Editing a minibinder against a bacterial (P)ppGpp synthase/HD superfamily hydrolase

The target was a bacterial (P)ppGpp synthase/HD superfamily hydrolase, possibly a single domain of it.

Target sequence: MIDKARSFAVAAHGNQLYGDLPYHTHLDAVVGLLEPYGEQAQVIGYLHDVVEDTGVTITQVERLYGKLVADAVEILSDEEGENRALRKIKTYQKMARVKEELQIALVVKVADRLANVQACHEMHRLDKLAMYQKEHEVFRQSLYRPGLCEPLWEELEQAIQS

Starting binder sequence: NDDDEDNRGLDVELSETTEGDRRTRRATITGEQGHTIRVVQIIEPNRLTLRFEPGALTIEMTDDEKFPEDKLDRIWRELKRFAKEEVRRLQ

The two are predicted to dock like this:
Amino acid sequence: MIDKARSFAVAAHGNQLYGDLPYHTHLDAVVGLLEPYGEQAQVIGYLHDVVEDTGVTITQVERLYGKLVADAVEILSDEEGENRALRKIKTYQKMARVKEELQIALVVKVADRLANVQACHEMHRLDKLAMYQKEHEVFRQSLYRPGLCEPLWEELEQAIQS
Amino acid sequence: NDDDEDNRGLDVELSETTEGDRRTRRATITGEQGHTIRVVQIIEPNRLTLRFEPGALTIEMTDDEKFPEDKLDRIWRELKRFAKEEVRRLQ
């Protein structure tokens, strides 16, 4: 299942770049952080941007990977809106209400943020790092759940502070 | 804004205050079962702040130019609409 999801995501993202690197570099980093959290988390990790960044639809994800995976990917996709601030309000409020089995989407989002912050350090992208630092309090308030992926949160807190 | 807004089943309390160059628009939206969401739009020279409560979500935008009044009104209308949808979902 994980290998199937990787191949699907790599094909869907095509020639998309992450900085100067192939996009799968980012996907592999996210999924590497998700290994302790099981197969479903790793599948969702590979698929988390396919709907936002490619022509793949939520319906296609549901057909191929089931409803739980599709619902998690939908949660991970940004909300629609003409204004950036309004889109962020909608997205973070959506995440703040996530409960139960769908909390797996929160785990994936934390891993995604940690991978992005780590990449900012590796690539010396201080402008992007500052952006993540500025929004970190809101991000944590919306996504943090006691007992859920605490090791990822510990790494993220350290990476944000540096 | 009156006829364009669907307030069925909701109690909507609106206020606007001005302090110097700062205008603050507030909406408190309460459903029939008592669920309450508050949204705020703060308009300052070259800065727009939106808040969504509960959750204390605050997002700022800056621009070197003054925001057009019609754009500010559209953003406010959409923020209120989103809050009404969220109150109804909690029912």

Nothing was measured in the lab, so every structure and outcome here is a computed prediction.

The first round tried L79->F in the binder's helix, where the leucine packed against target L86. The variant was predicted to be a stronger binder than the starting design and became the running best. The phenylalanine kept that contact and also reached target I89, so the larger ring probably covered more of this hydrophobic patch.

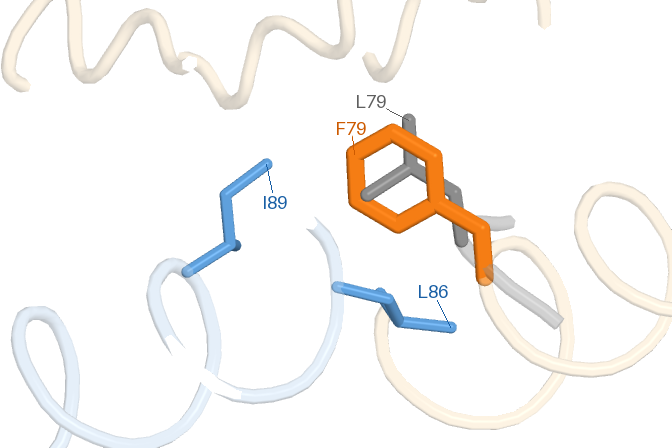
L79->F beside target L86 and I89, with the old side chain gray, the new one orange and target residues blue. Each close-up shows one of several predicted models, with close polar atoms joined by dashes; the text counts only contacts that most of the models share.

Round 2 made F82->Y in the same helix, where the phenylalanine lay against target K90 and Q93. The prediction placed it alongside the running best, so F82 stayed. Tyrosine touched only K90, and binder E78 and R89 lost their packing on target K90 and R97. Keeping an aromatic ring may have been enough.

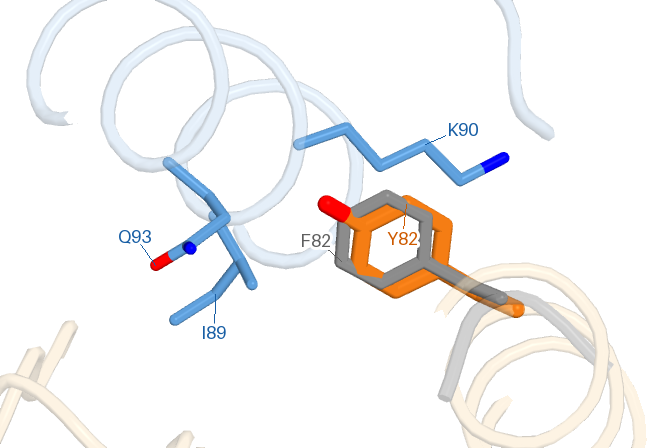
F82->Y with target I89, K90 and Q93.

Round 3 tried E78->K. This helix glutamate packed on target L86 and K90 and formed a salt bridge with the latter. With lysine in place, modelled binding was far worse, and the edit was dropped. The variant had no reliable placement on the target, so its contacts could not be read. Charge reversal probably turned attraction to K90 into repulsion.

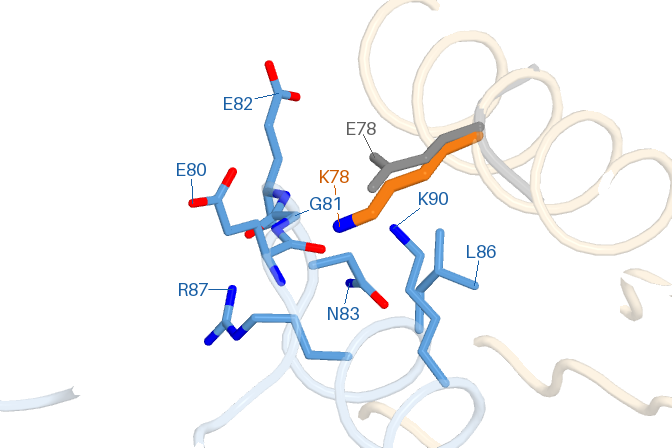
E78->K laid onto the earlier design's pose, with target E80, G81, E82, N83, L86, R87 and K90.

Round 4 made M61->Q on the binder's fifth strand, where methionine rested on target R84 and A85. The variant was predicted to bind more strongly and became the running best. Glutamine still packed on R84 and added hydrogen bonds to target N83 and the backbone of A85. An amide likely suited the polar groups exposed where the target's loop enters a helix.

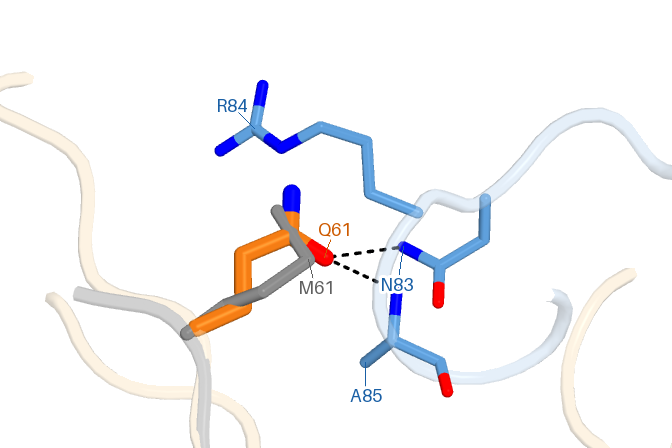
M61->Q with target N83, R84 and A85.

Round 5 tried F82->L, replacing the binder ring that contacted target K90 and Q93. It ranked below the running best in predicted binding and was set aside. Leucine touched only K90, but so had the tolerated tyrosine. The loss of the broad, flat ring was therefore a better explanation than the missing Q93 contact.

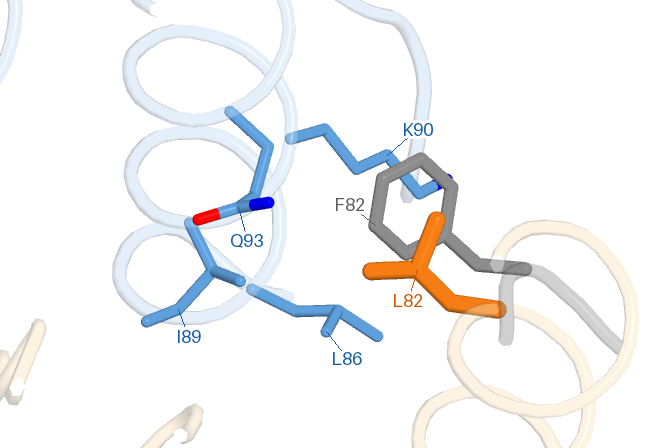
F82->L with target L86, I89, K90 and Q93.

Round 6 made R89->L in the binder's helix, where the arginine packed against target R97 despite their like charges. Computed binding was about the same, and R89 stayed. Leucine also packed on R97, and binder E86 gained packing there too. Removing the apparent repulsion brought no benefit, suggesting that it had cost little.

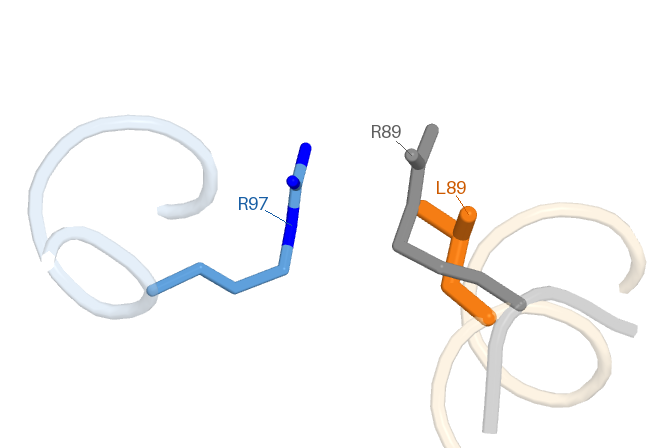
R89->L with target R97.

Round 7 tried F52->A on the binder's fourth strand, where the ring sat on target I89 and Q93. The variant was predicted to be a far weaker binder and was discarded. It could not be positioned on the target with confidence. Trimming the side chain to a methyl group probably removed essential hydrophobic cover from I89.

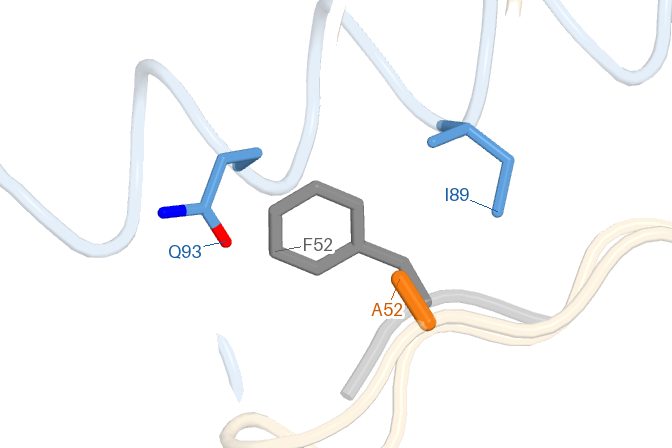
F52->A laid onto the earlier design's pose, with target I89 and Q93.

Round 8 made L48->Y on the same strand, at a leucine that only grazed target N83. The prediction put it below the running best, so L48 stayed. Tyrosine hydrogen-bonded to N83 and packed on target A85. Meanwhile binder Q61 traded its hydrogen bonds to both for packing on A85, and binder E78 lost its packing on target K90. The bulky ring seemed to displace better interactions than it supplied.

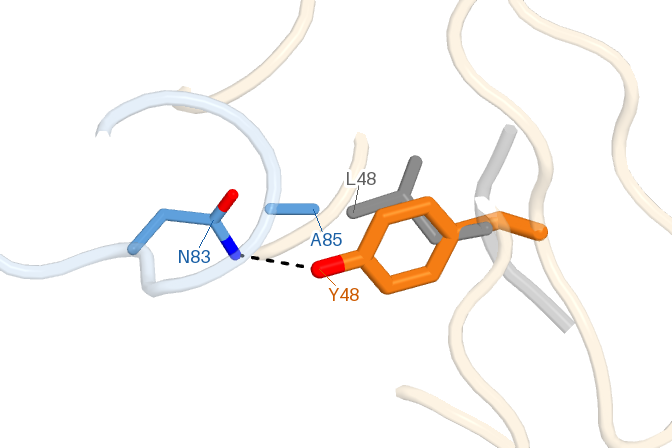
L48->Y with target N83 and A85.

Round 9 tried F52->L, again at the binder ring lying on target I89 and Q93. With leucine there, the binder was expected to bind about as well, and F52 was retained. Leucine held on to I89 but not Q93. Taken with the alanine result, this suggested a need for hydrophobic bulk, aromatic or otherwise.

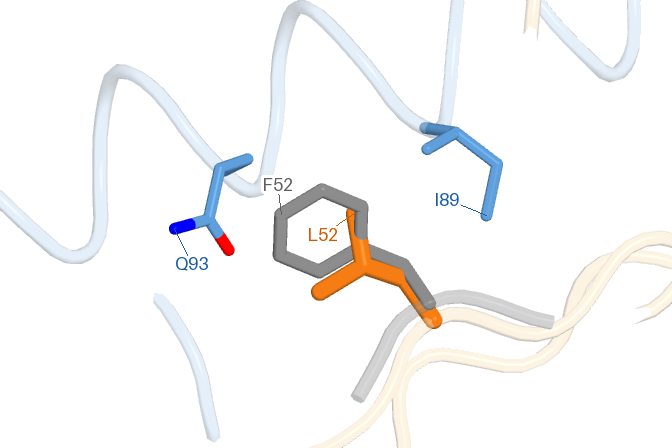
F52->L with target I89 and Q93.

Round 10 made P54->V on the binder's fourth strand, where proline had no consistent contact with the target. The variant was predicted to be a far stronger binder and became the running best. Valine only brushed target Q93, too little to explain the gain, but the neighbouring strand's contacts shifted. Binder L57 left target I89 and Y92 for Q141, binder I59 lost target A85 and gained Q93, and binder Q61 hydrogen-bonded to target R84. Proline restricts the backbone and lacks an amide hydrogen, whereas valine favors strands, so the sheet may have settled into a better fit.

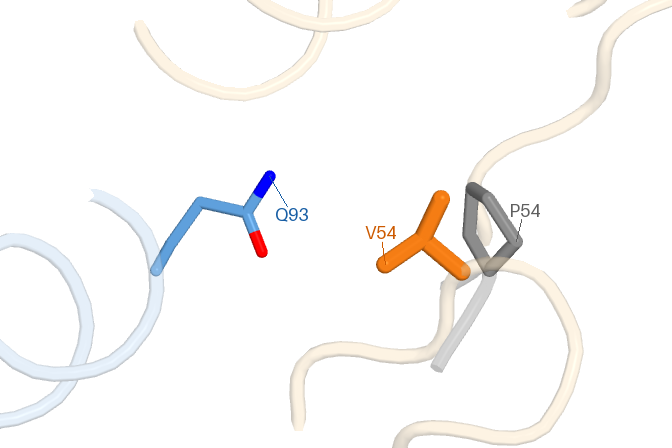
P54->V with target Q93.

Round 11 tried L57->Y on the binder's fifth strand, where leucine now rested on target Q141. It ranked level with the running best in predicted binding and was not kept. Tyrosine packed on target A96, Q141 and S142 and hydrogen-bonded to S142 and the backbone of Y92. The contacts did not explain why so much extra engagement brought no gain.

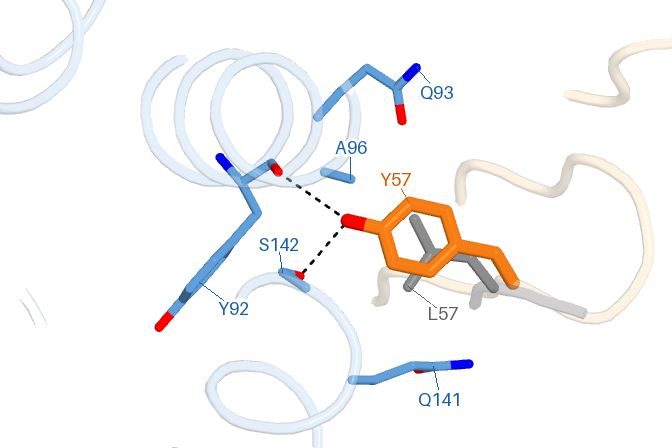
L57->Y with target Y92, Q93, A96, Q141 and S142.

Round 12 made F52->R, replacing the binder ring on target I89 and Q93. With arginine in place, modelled binding was far worse, and the edit was dropped. Arginine touched both residues and even hydrogen-bonded to Q93. It had the size that alanine lacked, but placing a charge against hydrophobic I89 was probably costly.

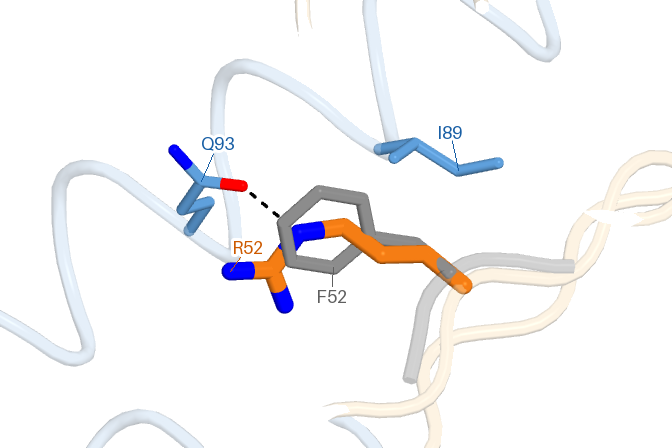
F52->R with target I89 and Q93.

Round 13 tried F82->Q at the binder helix position that packed on target K90 and Q93. The variant was predicted to be a far weaker binder, so F82 stayed. Glutamine touched K90 and hydrogen-bonded to Q93. Farther away, binder D63 lost hydrogen bonds to target N83 and the A85 backbone, and binder F67 lost contact with N83. Being neither aromatic nor hydrophobic, glutamine may have seated the binder less securely than even leucine had.

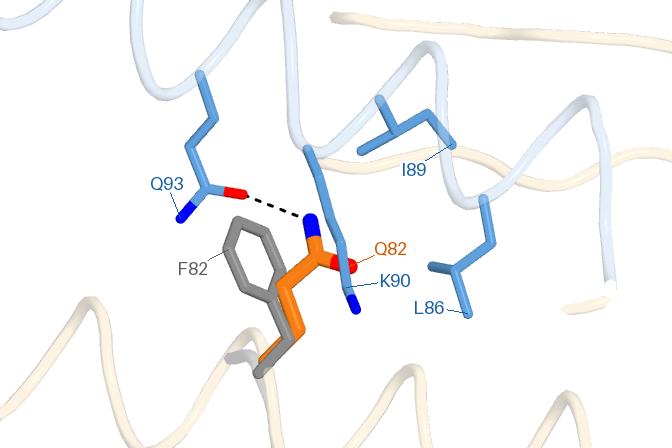
F82->Q with target L86, I89, K90 and Q93.

Round 14 made R89->D, reversing the charge of the binder arginine that lay against target R97. The prediction ranked it below the running best, and it was set aside. Aspartate formed a salt bridge with R97 but did not pack on it. Binder D63 lost its bond to the target's A85 backbone, while binder F67 and I75 lost contact with target N83 and E82, respectively. Since arginine and leucine had both packed on R97, packing may have mattered more here than charge.

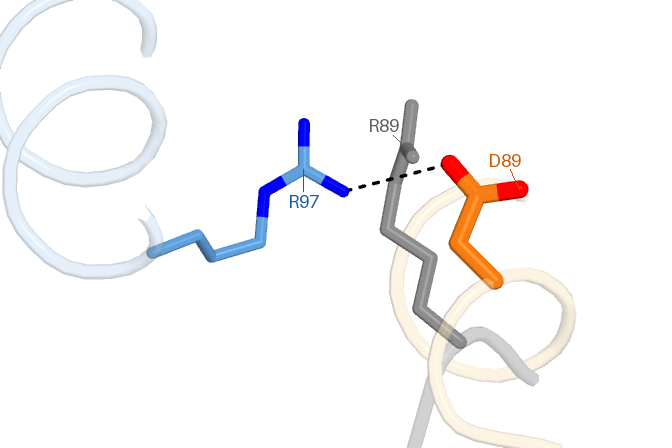
R89->D with target R97.

Round 15 revisited F52->L, now with V54 in the binder and the phenylalanine still on target I89 and Q93. Computed binding was again about the same, and F52 stayed. This time leucine reached both residues, supporting the idea that a sizeable nonpolar side chain was sufficient.

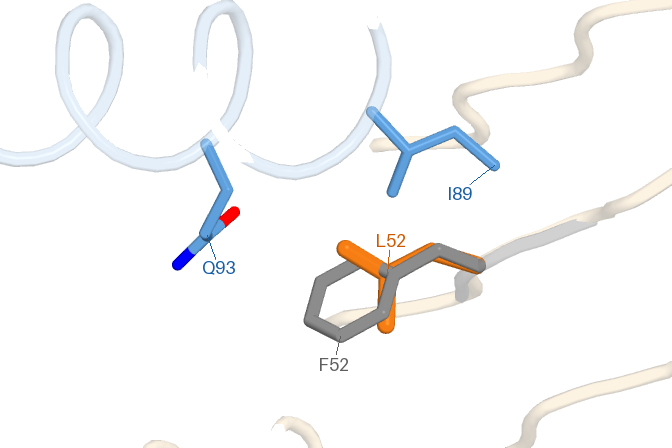
F52->L with target I89 and Q93.

Round 16 tried E86->Y in the binder's helix. The glutamate packed on and hydrogen-bonded to target Q93, and formed a salt bridge with target R97. The variant was predicted to be a weaker binder and was discarded. Tyrosine preserved both Q93 interactions and packed on R97, which pointed to the lost salt bridge as the likely cost.

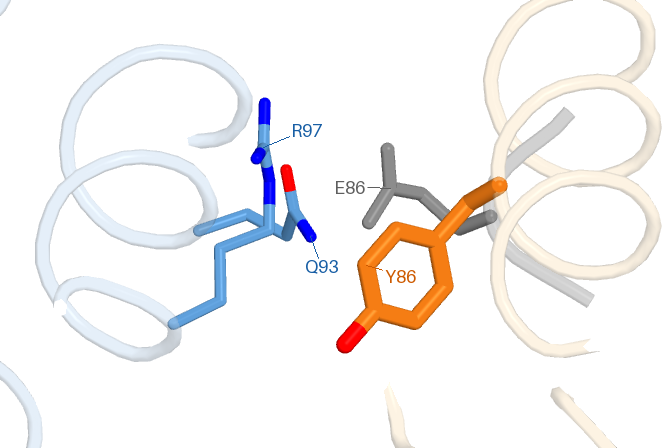
E86->Y with target Q93 and R97.

Round 17 made F79->Y at the binder ring covering target L86 and I89. Its predicted binding ranked alongside the running best, so F79 stayed. Tyrosine packed on the same pair, suggesting that the ring did the work and the hydroxyl was simply accommodated.

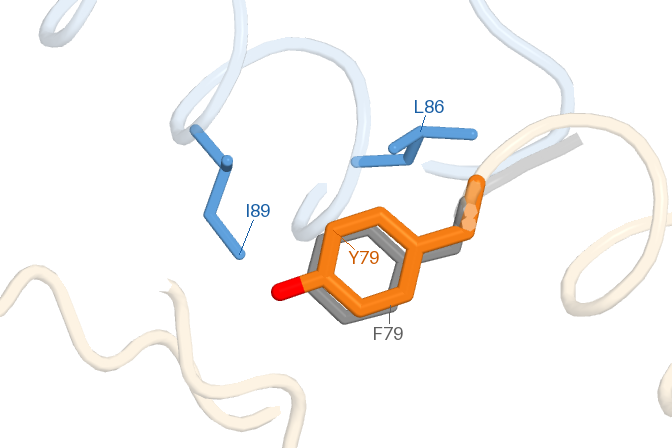
F79->Y with target L86 and I89.

Round 18 tried R74->K in the binder's helix, where arginine packed on target E82 and formed a salt bridge with it. With lysine there, the binder was expected to bind about as well, and R74 was retained. Lysine kept the packing and the positive charge but not the bridge, so that close pairing seemed dispensable.

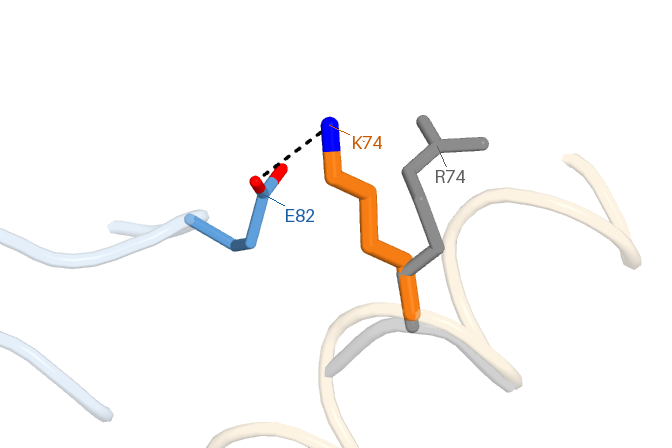
R74->K with target E82.

The overall best design carried L79->F + M61->Q + P54->V. It ranked far above the starting design in predicted binding, and its interface was modelled with confidence.

Final binder sequence: NDDDEDNRGLDVELSETTEGDRRTRRATITGEQGHTIRVVQIIEPNRLTLRFEVGALTIEQTDDEKFPEDKLDRIWREFKRFAKEEVRRLQ

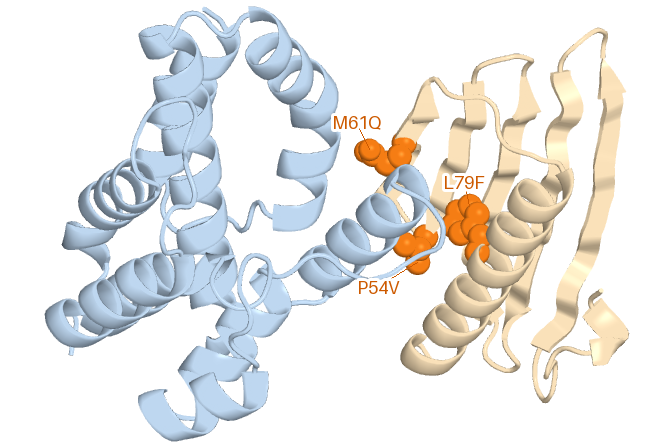
The whole final complex, with the target pale blue, the binder pale orange and side chains that differ from the start as orange spheres.

The predictions favored, above all, hydrophobic cover for the target helix bearing A85, L86 and I89, supplied by binder L50, F52, I59 and F79. Binder position 52 needed a sizeable nonpolar residue such as phenylalanine or leucine, and did badly with alanine or arginine. An aromatic ring was preferred at binder position 79, and also at 82, against target K90. At binder position 54, strand-friendly valine was strongly favored over proline despite making almost no contact.

Around that core, the predictions favored glutamate at binder positions 78 and 86, facing target K90 and R97. They also favored glutamine at 61, which in the final model joined binder T62 and D63 in hydrogen bonding to the target's N83 to A85 stretch. Binder positions 57, 74 and 89 tolerated tyrosine, lysine and leucine, respectively. The changes they argued against were a positive charge at binder position 78, tyrosine at 48 or 86, aspartate at 89, and giving up the hydrophobic bulk at 52 or the ring at 82, even in exchange for a new hydrogen bond.